Editing a minibinder against adenosylcobinamide kinase

The target was adenosylcobinamide kinase from Bacillaceae, an enzyme of vitamin B12 biosynthesis, and the sequence used may cover only one domain of it.

Target sequence: MGRCCTFWTSGCLTFTKRRGRVEVHLIIGGACSGKRKFVKSKWNDAAWVSSYEGQQLSHTWELNNSKTPLVLEGFENWIMKEIKLKRDHYEIRESYRLHMKNQLDLDREVIIIMLEIGRGIVPISEQERKLRDVLGWIQQDTAALCEEVYYLWHGMAKKMK

The binder was a helical minibinder of 83 residues.

Starting design: SKAKRRRRILYQANAVLRDRAAELEFAEGKPSEKAIKEARKARKILKKVLKKVDPDSEEARLGKRLVKRGKKAIKEAEKKNAQ

In silico complex, binder last:
């Protein structure tokens, strides 16, 4: 019977809650699937932390004073850097799982964009294979923590949860 | 809550040191003195934070490994600059 304090407590007893904890949303898709466009259309006032802009994940904390939605993207670049440094793959997984878990402690909405790396028959480098596997683990861990998961394909979004 | 805030501070210190250490480790040439100073600062802060938290938490165990990683990265960077 946890009814939160809200302006919208109507006679229908709909449980609408503004929580002190922010949900994390996961957006997965291949290259050129429309992930950035989809996120911008839904969260048009978001601050972004992007490896494609040369930013590091710790830049998140420099944006800590904002209440706008926070978008994190380009995890494949950050993870590949750790793989090239020959870091233990389970340690990489643990580090990113803990990062995602701690996003639940932020007082702002968080949107995670992750690249889906395809599984072709064409041979790929050992480092690329390792990236695919580690990113896959992290995607699974992240999806388990998220309220919503969207899969994007050819600019179309399918809600997976 | 007080525990939630401590965990957030610990994770922030972890993330900063991880990034600073990786920056030194990934550098092809001689790292800048600024990069070395930033890594030293991040490591000092994380060590301080670790003294105030549950040492058996997942975040603290990660932090202890990052302190060790940071020490090595700084030492190697200083060595490159001495050459």
């Amino acid at each position: 019977m946890g009814r939160c304090c809200t302006f919208w407590t109507s006679g229908c007893l709909t449980f609408t809650k503004r929580r002190g904890r922010v949900e994390v949303h996961l957006i997965i898709g291949g290259a050129c699937s429309g992930k950035r466009k989809f996120v911008k259309s839904k969260w048009n006032d978001a601050a972004w932390v992007s490896s494609y802009e040369g930013q590091q994940l710790s830049h998140t904390w420099e944006l800590n004073n904002s209440k706008t939605p926070l978008v994190l993207e380009g995890f494949e670049n950050w993870i590949m850097k750790e793989i090239k440094l020959k870091r233990d793959h389970y340690e990489i997984r643990e580090s990113y799982r803990l990062h995602m878990k701690n996003q639940l402690d932020l007082d702002r909405e968080v949107i995670i964009i992750m690249l889906e790396i395809g599984r072709g028959i064409v041979p790929i480098s050992e480092q690329e294979r390792k990236l695919r596997d580690v990113l896959g683990w992290i995607q699974q861990d992240t999806a388990a923590l998220c309220e919503e998961v969207y899969y994007l394909w050819h600019g179309m979004a399918k809600k997976m949860k | 809550s007080k525990a939630k805030r401590r965990r957030r501070i610990l994770y922030q210190a972890n993330a900063v040191l991880r990034d600073r250490a990786a920056e030194l480790e990934f550098a092809e040439g001689k790292p800048s003195e600024k990069a070395i100073k930033e890594a030293r600062k991040a490591r000092k802060i994380l060590k301080k934070v670790l003294k105030k938290v549950d040492p058996d938490s997942e975040e603290a165990r990660l932090g202890k490994r990052l302190v060790k990683r940071g020490k090595k990265a700084i030492k190697e960077a200083e060595k490159k600059n001495a050459q």

The site on the target was mostly helical, comprising a short stretch from Q56 to W61 and a longer one from K81 to L106. It mixed charged side chains with nonpolar ones such as W61, L85 and L98, and the binder met it with its first and third helices. All structures and outcomes here were computed, so statements about binding are predictions rather than measurements. Each trial made one edit to the working design, the best version found up to that point.

Trial 1. E59K reversed a charge on the binder's third helix, where the glutamate only grazed the target's L98, K101 and N102. The edit was predicted to weaken binding greatly, and it was dropped. The variant had no reliable placement on the target, so its contacts could not be read. A lysine here would lie near the target's K101, which makes charge repulsion a plausible cause.

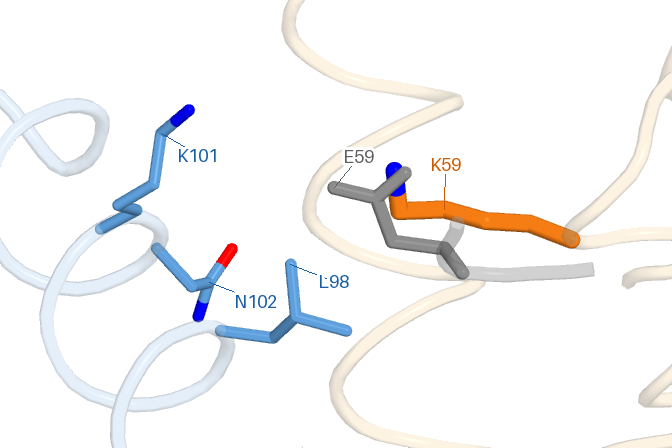
E59K is shown near L98, K101 and N102, with the old side chain in gray, the new one in orange and the target's residues in blue. Only one of the repeated predictions is pictured each time, with dashes for its possible hydrogen bonds; a bond that most other predictions lack is treated as absent in the text.

Trial 2. E23D shortened an acidic side chain on the first helix that made only glancing contact with the target's Q56. The modelled interface improved, and D23 entered the working design. The aspartate formed a hydrogen bond to Q56. It carries the same charge as glutamate with one methylene fewer, so it may have held its carboxylate at a better distance and with less freedom to wander.

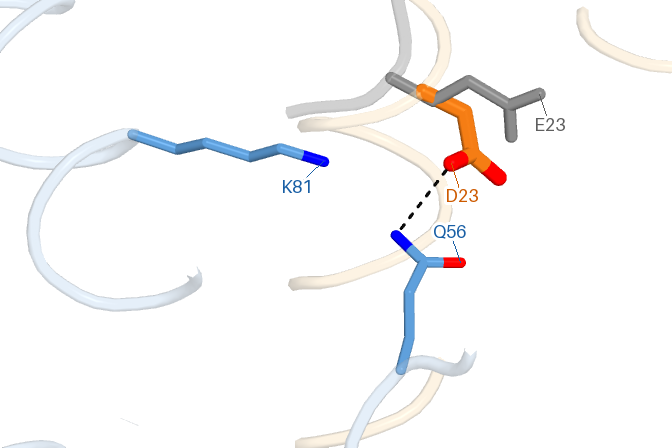
E23D is shown with the target's Q56 and K81.

Trial 3. Y11S exchanged a large aromatic residue on the first helix for a small polar one. The tyrosine had touched the target's W61, H99 and N102 in the starting design, but in the working design it packed only against N102. The modelled interaction got stronger, and the edit was kept. Serine still lay against N102, while the binder's R8 gained packing on the target's L106 and D23 gained a salt bridge to the target's K81. Removing the ring may have let the whole helix settle more comfortably.

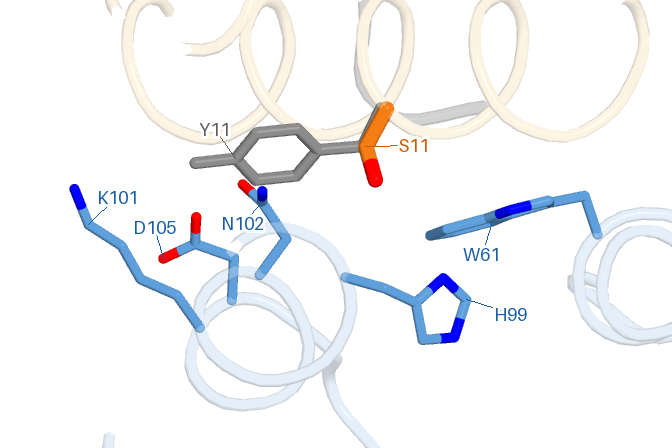
Y11S is shown among the target's W61, H99, K101, N102 and D105.

Trial 4. E25I put a branched hydrocarbon in place of a first-helix glutamate that rested against the target's L85. By the model, the variant was far less likely to bind, and E25 stayed. No dependable bound arrangement emerged, which left the cause uncertain. Isoleucine might seem a natural partner for leucine, but the glutamate had also paired with the target's R87 in the starting design, and its negative charge may still have mattered there.

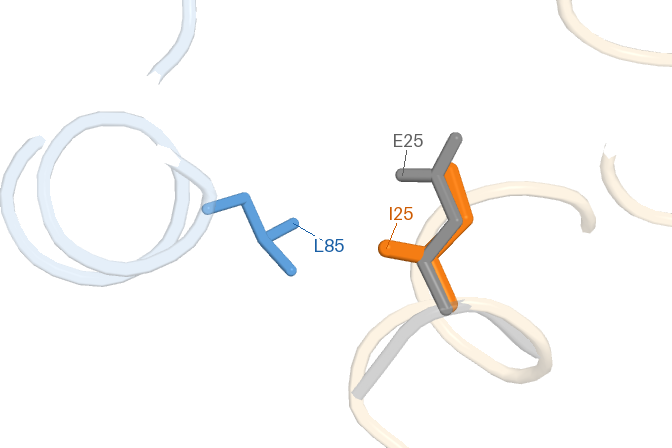
E25I is shown beside the target's L85, with the variant superimposed on the earlier design's pose.

Trial 5. F26N replaced a first-helix phenylalanine that lay across the target's K81, K84 and L85. The modelled interface deteriorated, so the phenylalanine was retained. Asparagine packed only on L85, and the salt bridge from the binder's D23 to K81 disappeared. Lysines have long hydrocarbon stems that can support an aromatic ring, and a small amide probably could not cover them or keep K81 in position.

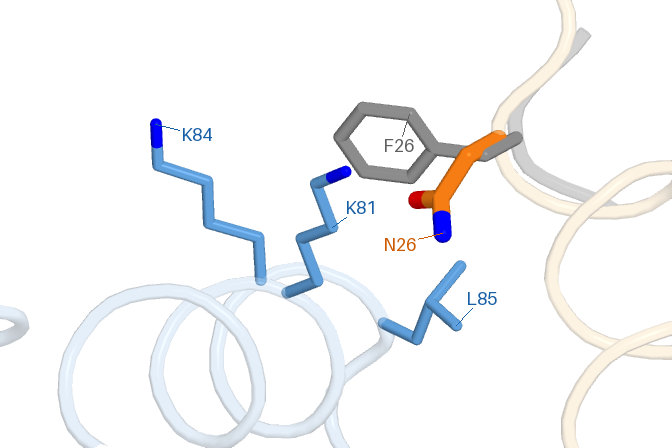
F26N is shown against the target's K81, K84 and L85.

Trial 6. Q12F introduced an aromatic ring where a first-helix glutamine packed on the target's W61. Predicted binding was about the same, and the working design kept Q12. The phenylalanine reached T60 and H99 as well as W61, and the binder's R18 gained packing on the target's S95 and a salt bridge to E82. Meanwhile, the binder's R8 lost its hydrogen bond to the backbone of D105, E58 lost its salt bridge to K101, and L62 shifted its packing from L98 to E91. The gains and losses apparently cancelled.

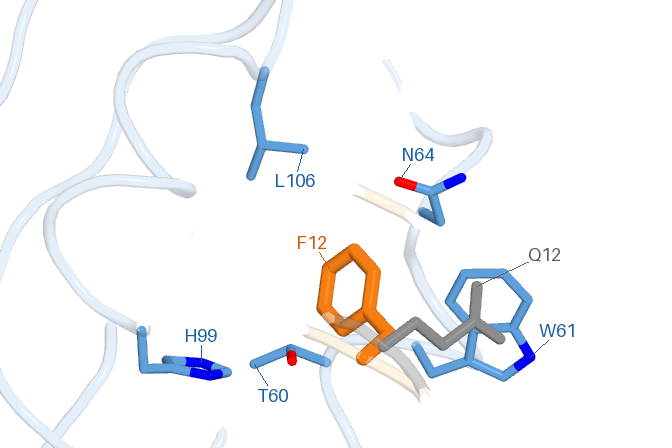
Q12F is shown with the target's T60, W61, N64, H99 and L106.

Trial 7. E59K was applied to the working design, now carrying D23 and S11, in which the glutamate still only brushed the target's L98, K101 and N102. The modelled interaction got much weaker, and the edit was set aside. As in trial 1, the binder could not be placed with confidence. The likeliest reading was that even a lightly touching residue can matter through its charge, since electrostatic forces act beyond direct contact.

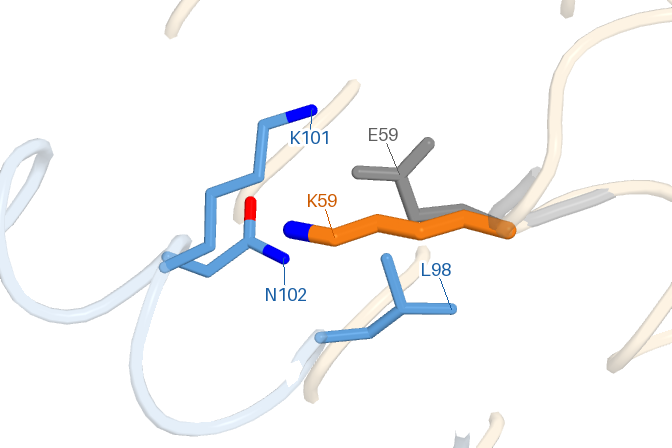
E59K is shown near the target's L98, K101 and N102, with the variant superimposed on the earlier design's pose.

Trial 8. V16A trimmed a first-helix valine that packed against the target's S58. The variant was about as likely to bind, by the model, and was not adopted. Alanine scarcely reached S58, and the binder's R8 lost both its hydrogen bond to the backbone of the target's D105 and its packing on L106. These contacts seem to have contributed little, although alanine's preference for helices could have offset a small loss.

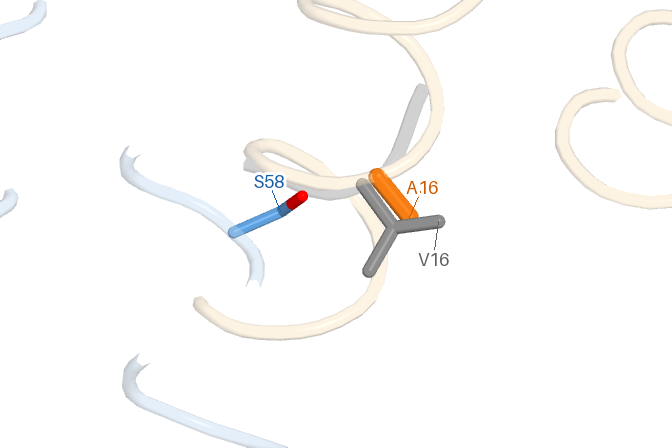
V16A is shown next to the target's S58.

Trial 9. V16I enlarged the same valine, still lying against the target's S58, by one carbon. The modelled interface neither improved nor deteriorated appreciably, so V16 remained. Isoleucine packed on S58 as valine had and found no new partner. Together with trial 8, this suggested that the position had no snug pocket to reward a particular size.

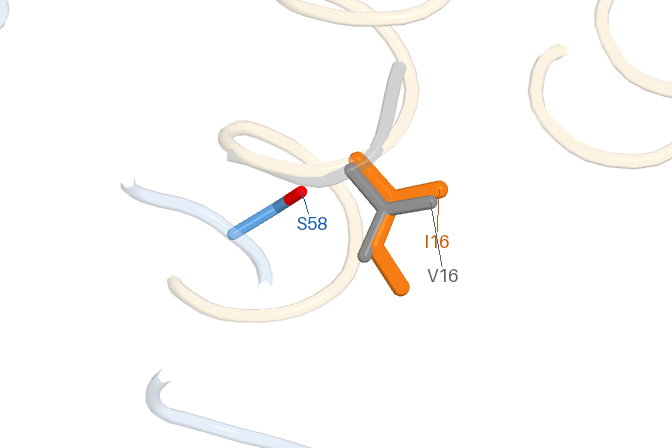
V16I is shown next to the target's S58.

Trial 10. R65Q removed the charge from a third-helix arginine that formed salt bridges with the target's E91 and E94. Predicted binding weakened sharply, and the arginine was kept. Glutamine made only marginal contact with E91. On the first helix, R8 also lost its packing on the target's L106, and D23 its salt bridge to K81. The acidic patch probably needed a long, positive side chain, which a shorter neutral amide could not imitate.

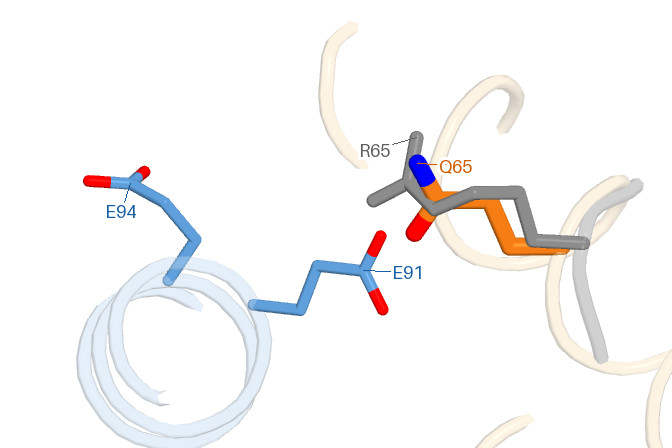
R65Q is shown facing the target's E91 and E94.

Trial 11. V49S placed a serine on the binder's second helix, where the valine had no consistent contact with the target. The edit was predicted to strengthen binding, and it joined D23 and S11 in the working design. Serine made no consistent contact either, and salt bridges were lost from the binder's R7 to the target's D105 and from E58 to K101. The contacts did not explain the gain. A change in how the binder's own helices fitted together was one possibility.

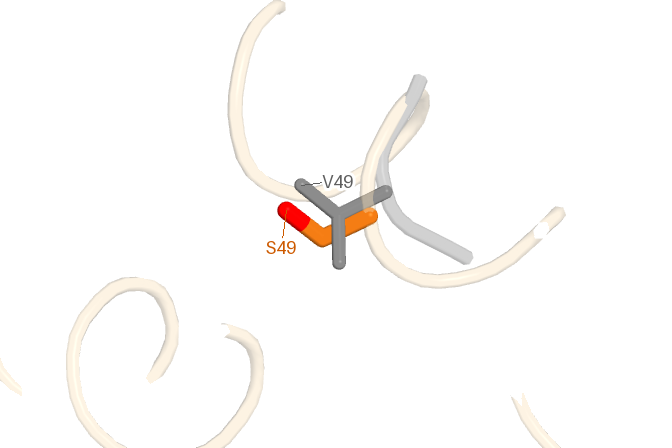
V49S is shown with no target residue close enough to be drawn.

Trial 12. E58I made a third-helix glutamate hydrophobic. The old residue formed a salt bridge with the target's R97 and packed on L98, but also sat close to the like-charged E94. The modelled interface deteriorated severely, and the edit was discarded. Isoleucine lost the salt bridge and hardly reached L98. Other contacts were reshuffled, with the binder's E59 settling on L98, V16 leaving the target's S58, and R18 trading its hydrogen bond to S95 for packing on E82. The attraction to R97 was probably worth more than any relief from repulsion by E94.

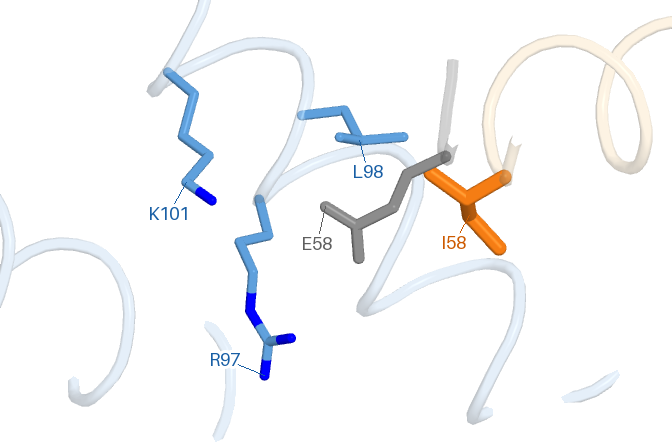
E58I is shown with the target's R97, L98 and K101.

Trial 13. R65Q was tried with S49 in place and the arginine still bridging the target's E91 and E94. The model rated the variant less likely to bind, though by a smaller margin than in trial 10, and R65 stayed. Glutamine again just skimmed E91. This time the binder's E58 regained its salt bridge to the target's K101, which may have softened the loss without replacing the arginine's charge pairing.

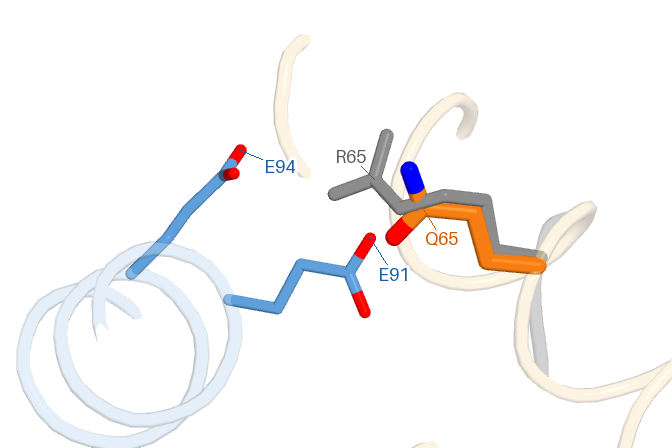
R65Q is shown beside the target's E91 and E94.

Trial 14. E59K was made in a setting where the glutamate now formed a salt bridge with the target's K101 and a hydrogen bond to N102. The edit was predicted to weaken binding by a wide margin and was not carried forward. Lysine gave up those partners and paired with the target's D105, while the binder's E58 picked up K101 and S11 gained packing on W61. Along the first helix, however, K4, R8 and V16 lost their packing on the target's D105, L106 and S58, respectively. As with the earlier attempts, a positive charge near K101 seemed a poor fit, even when it found a salt bridge of its own.

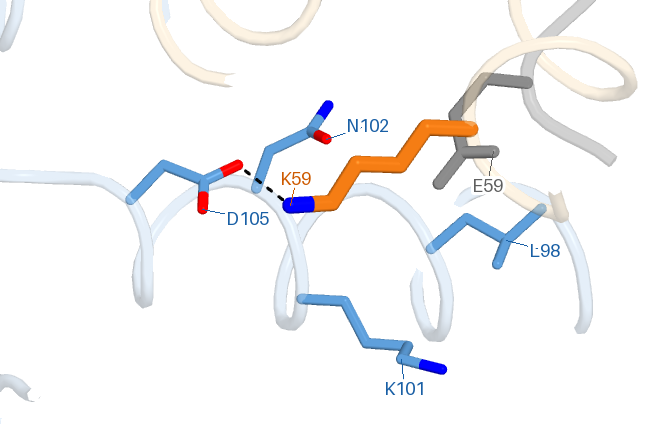
E59K is shown with the target's L98, K101, N102 and D105.

Trial 15. A15L added bulk to a first-helix alanine that rested on the target's S58. The modelled interaction was essentially unchanged, and the working design kept alanine. Leucine spread over the target's L57, S58, W61 and H99, but the binder's V16 lost its packing on S58, and R18 switched its hydrogen bond from the target's S95 to Y96. As with Q12F, the larger side chain seemed to gain contact at the expense of other residues.

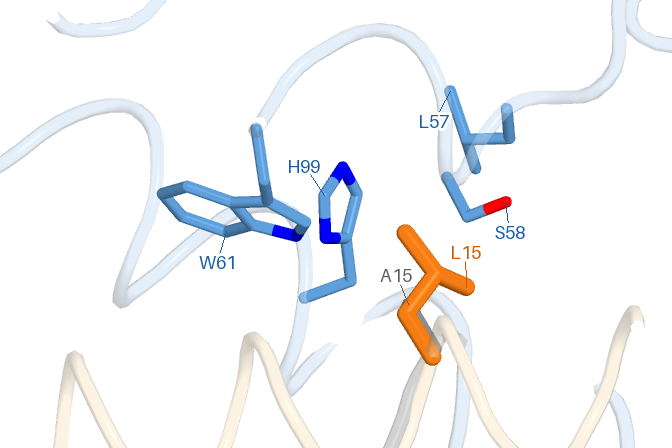
A15L is shown among the target's L57, S58, W61 and H99.

Trial 16. F26N was tested with S49 present and the ring still covering the target's K81, K84 and L85. The modelled interaction got weaker, so F26 remained. As in trial 5, asparagine held only L85, and the binder's D23 lost its salt bridge to K81. A new hydrogen bond from the binder's R7 to the target's N102 did not compensate. The repeated pattern supported the idea that the ring both covered this patch and helped position K81.

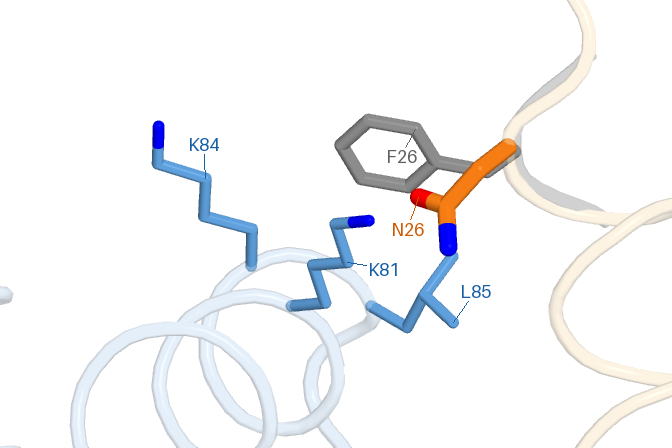
F26N is shown with the target's K81, K84 and L85.

Trial 17. R69I substituted isoleucine for a third-helix arginine that formed a salt bridge with the target's E82 and packed against R87 despite their shared charge. The variant was much less likely to bind, by the model, and the arginine was retained. Isoleucine made only faint contact with R87. The binder's R18 took over the pairing with E82, but came close to R87 and gave up its hydrogen bond to S95. On the third helix, L62 lost the target's L98 and R65 lost E94. R69 therefore appeared to anchor this helix, in spite of its like-charged neighbor.

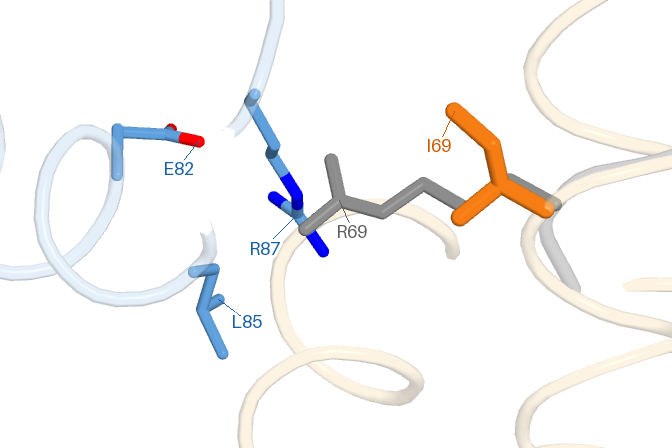
R69I is shown with the target's E82, L85 and R87.

The best design overall was the one reached in trial 11, carrying E23D, Y11S and V49S. It was predicted to bind far better than the starting design, and its interface was modelled with confidence.

Final design: SKAKRRRRILSQANAVLRDRAADLEFAEGKPSEKAIKEARKARKILKKSLKKVDPDSEEARLGKRLVKRGKKAIKEAEKKNAQ

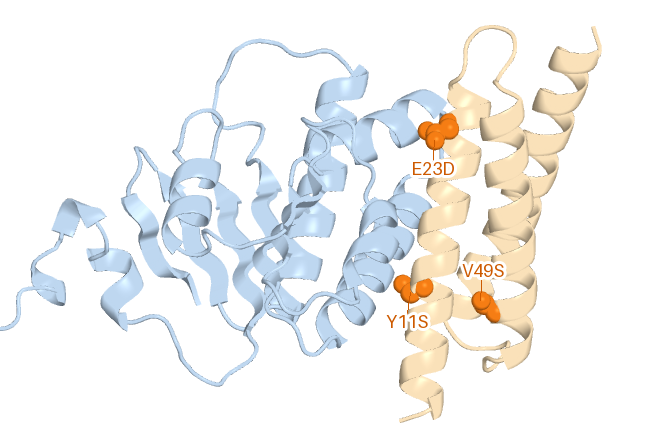
The whole final complex is shown with the target in pale blue, the binder in pale orange and the side chains that differ from the start as orange spheres.

For this target, the predictions favored matching charges along the binder's third helix. That meant long, positive side chains at positions 65 and 69, facing the target's E91, E94 and E82, and acidic ones at 58 and 59, facing R97 and K101. On the first helix, they favored an aromatic ring at 26 over the target's K81, K84 and L85, a glutamate at 25 beside L85, a short acid at 23 for Q56 and K81, and a small serine at 11 against N102. Serine was also preferred at 49, away from the interface, for reasons that remained unclear. The binder's D19, R20 and L62 made contacts in both the starting and final designs, but were never edited, so their importance was untested.

The predictions argued against a positive charge at binder position 59, a neutral amide at 26 or 65, and isoleucine in place of the charged residues at 25, 58 or 69, even where a nearby leucine or a like charge made the swap look attractive. Extra hydrophobic bulk at 12, 15 or 16 was tolerated but brought no predicted gain.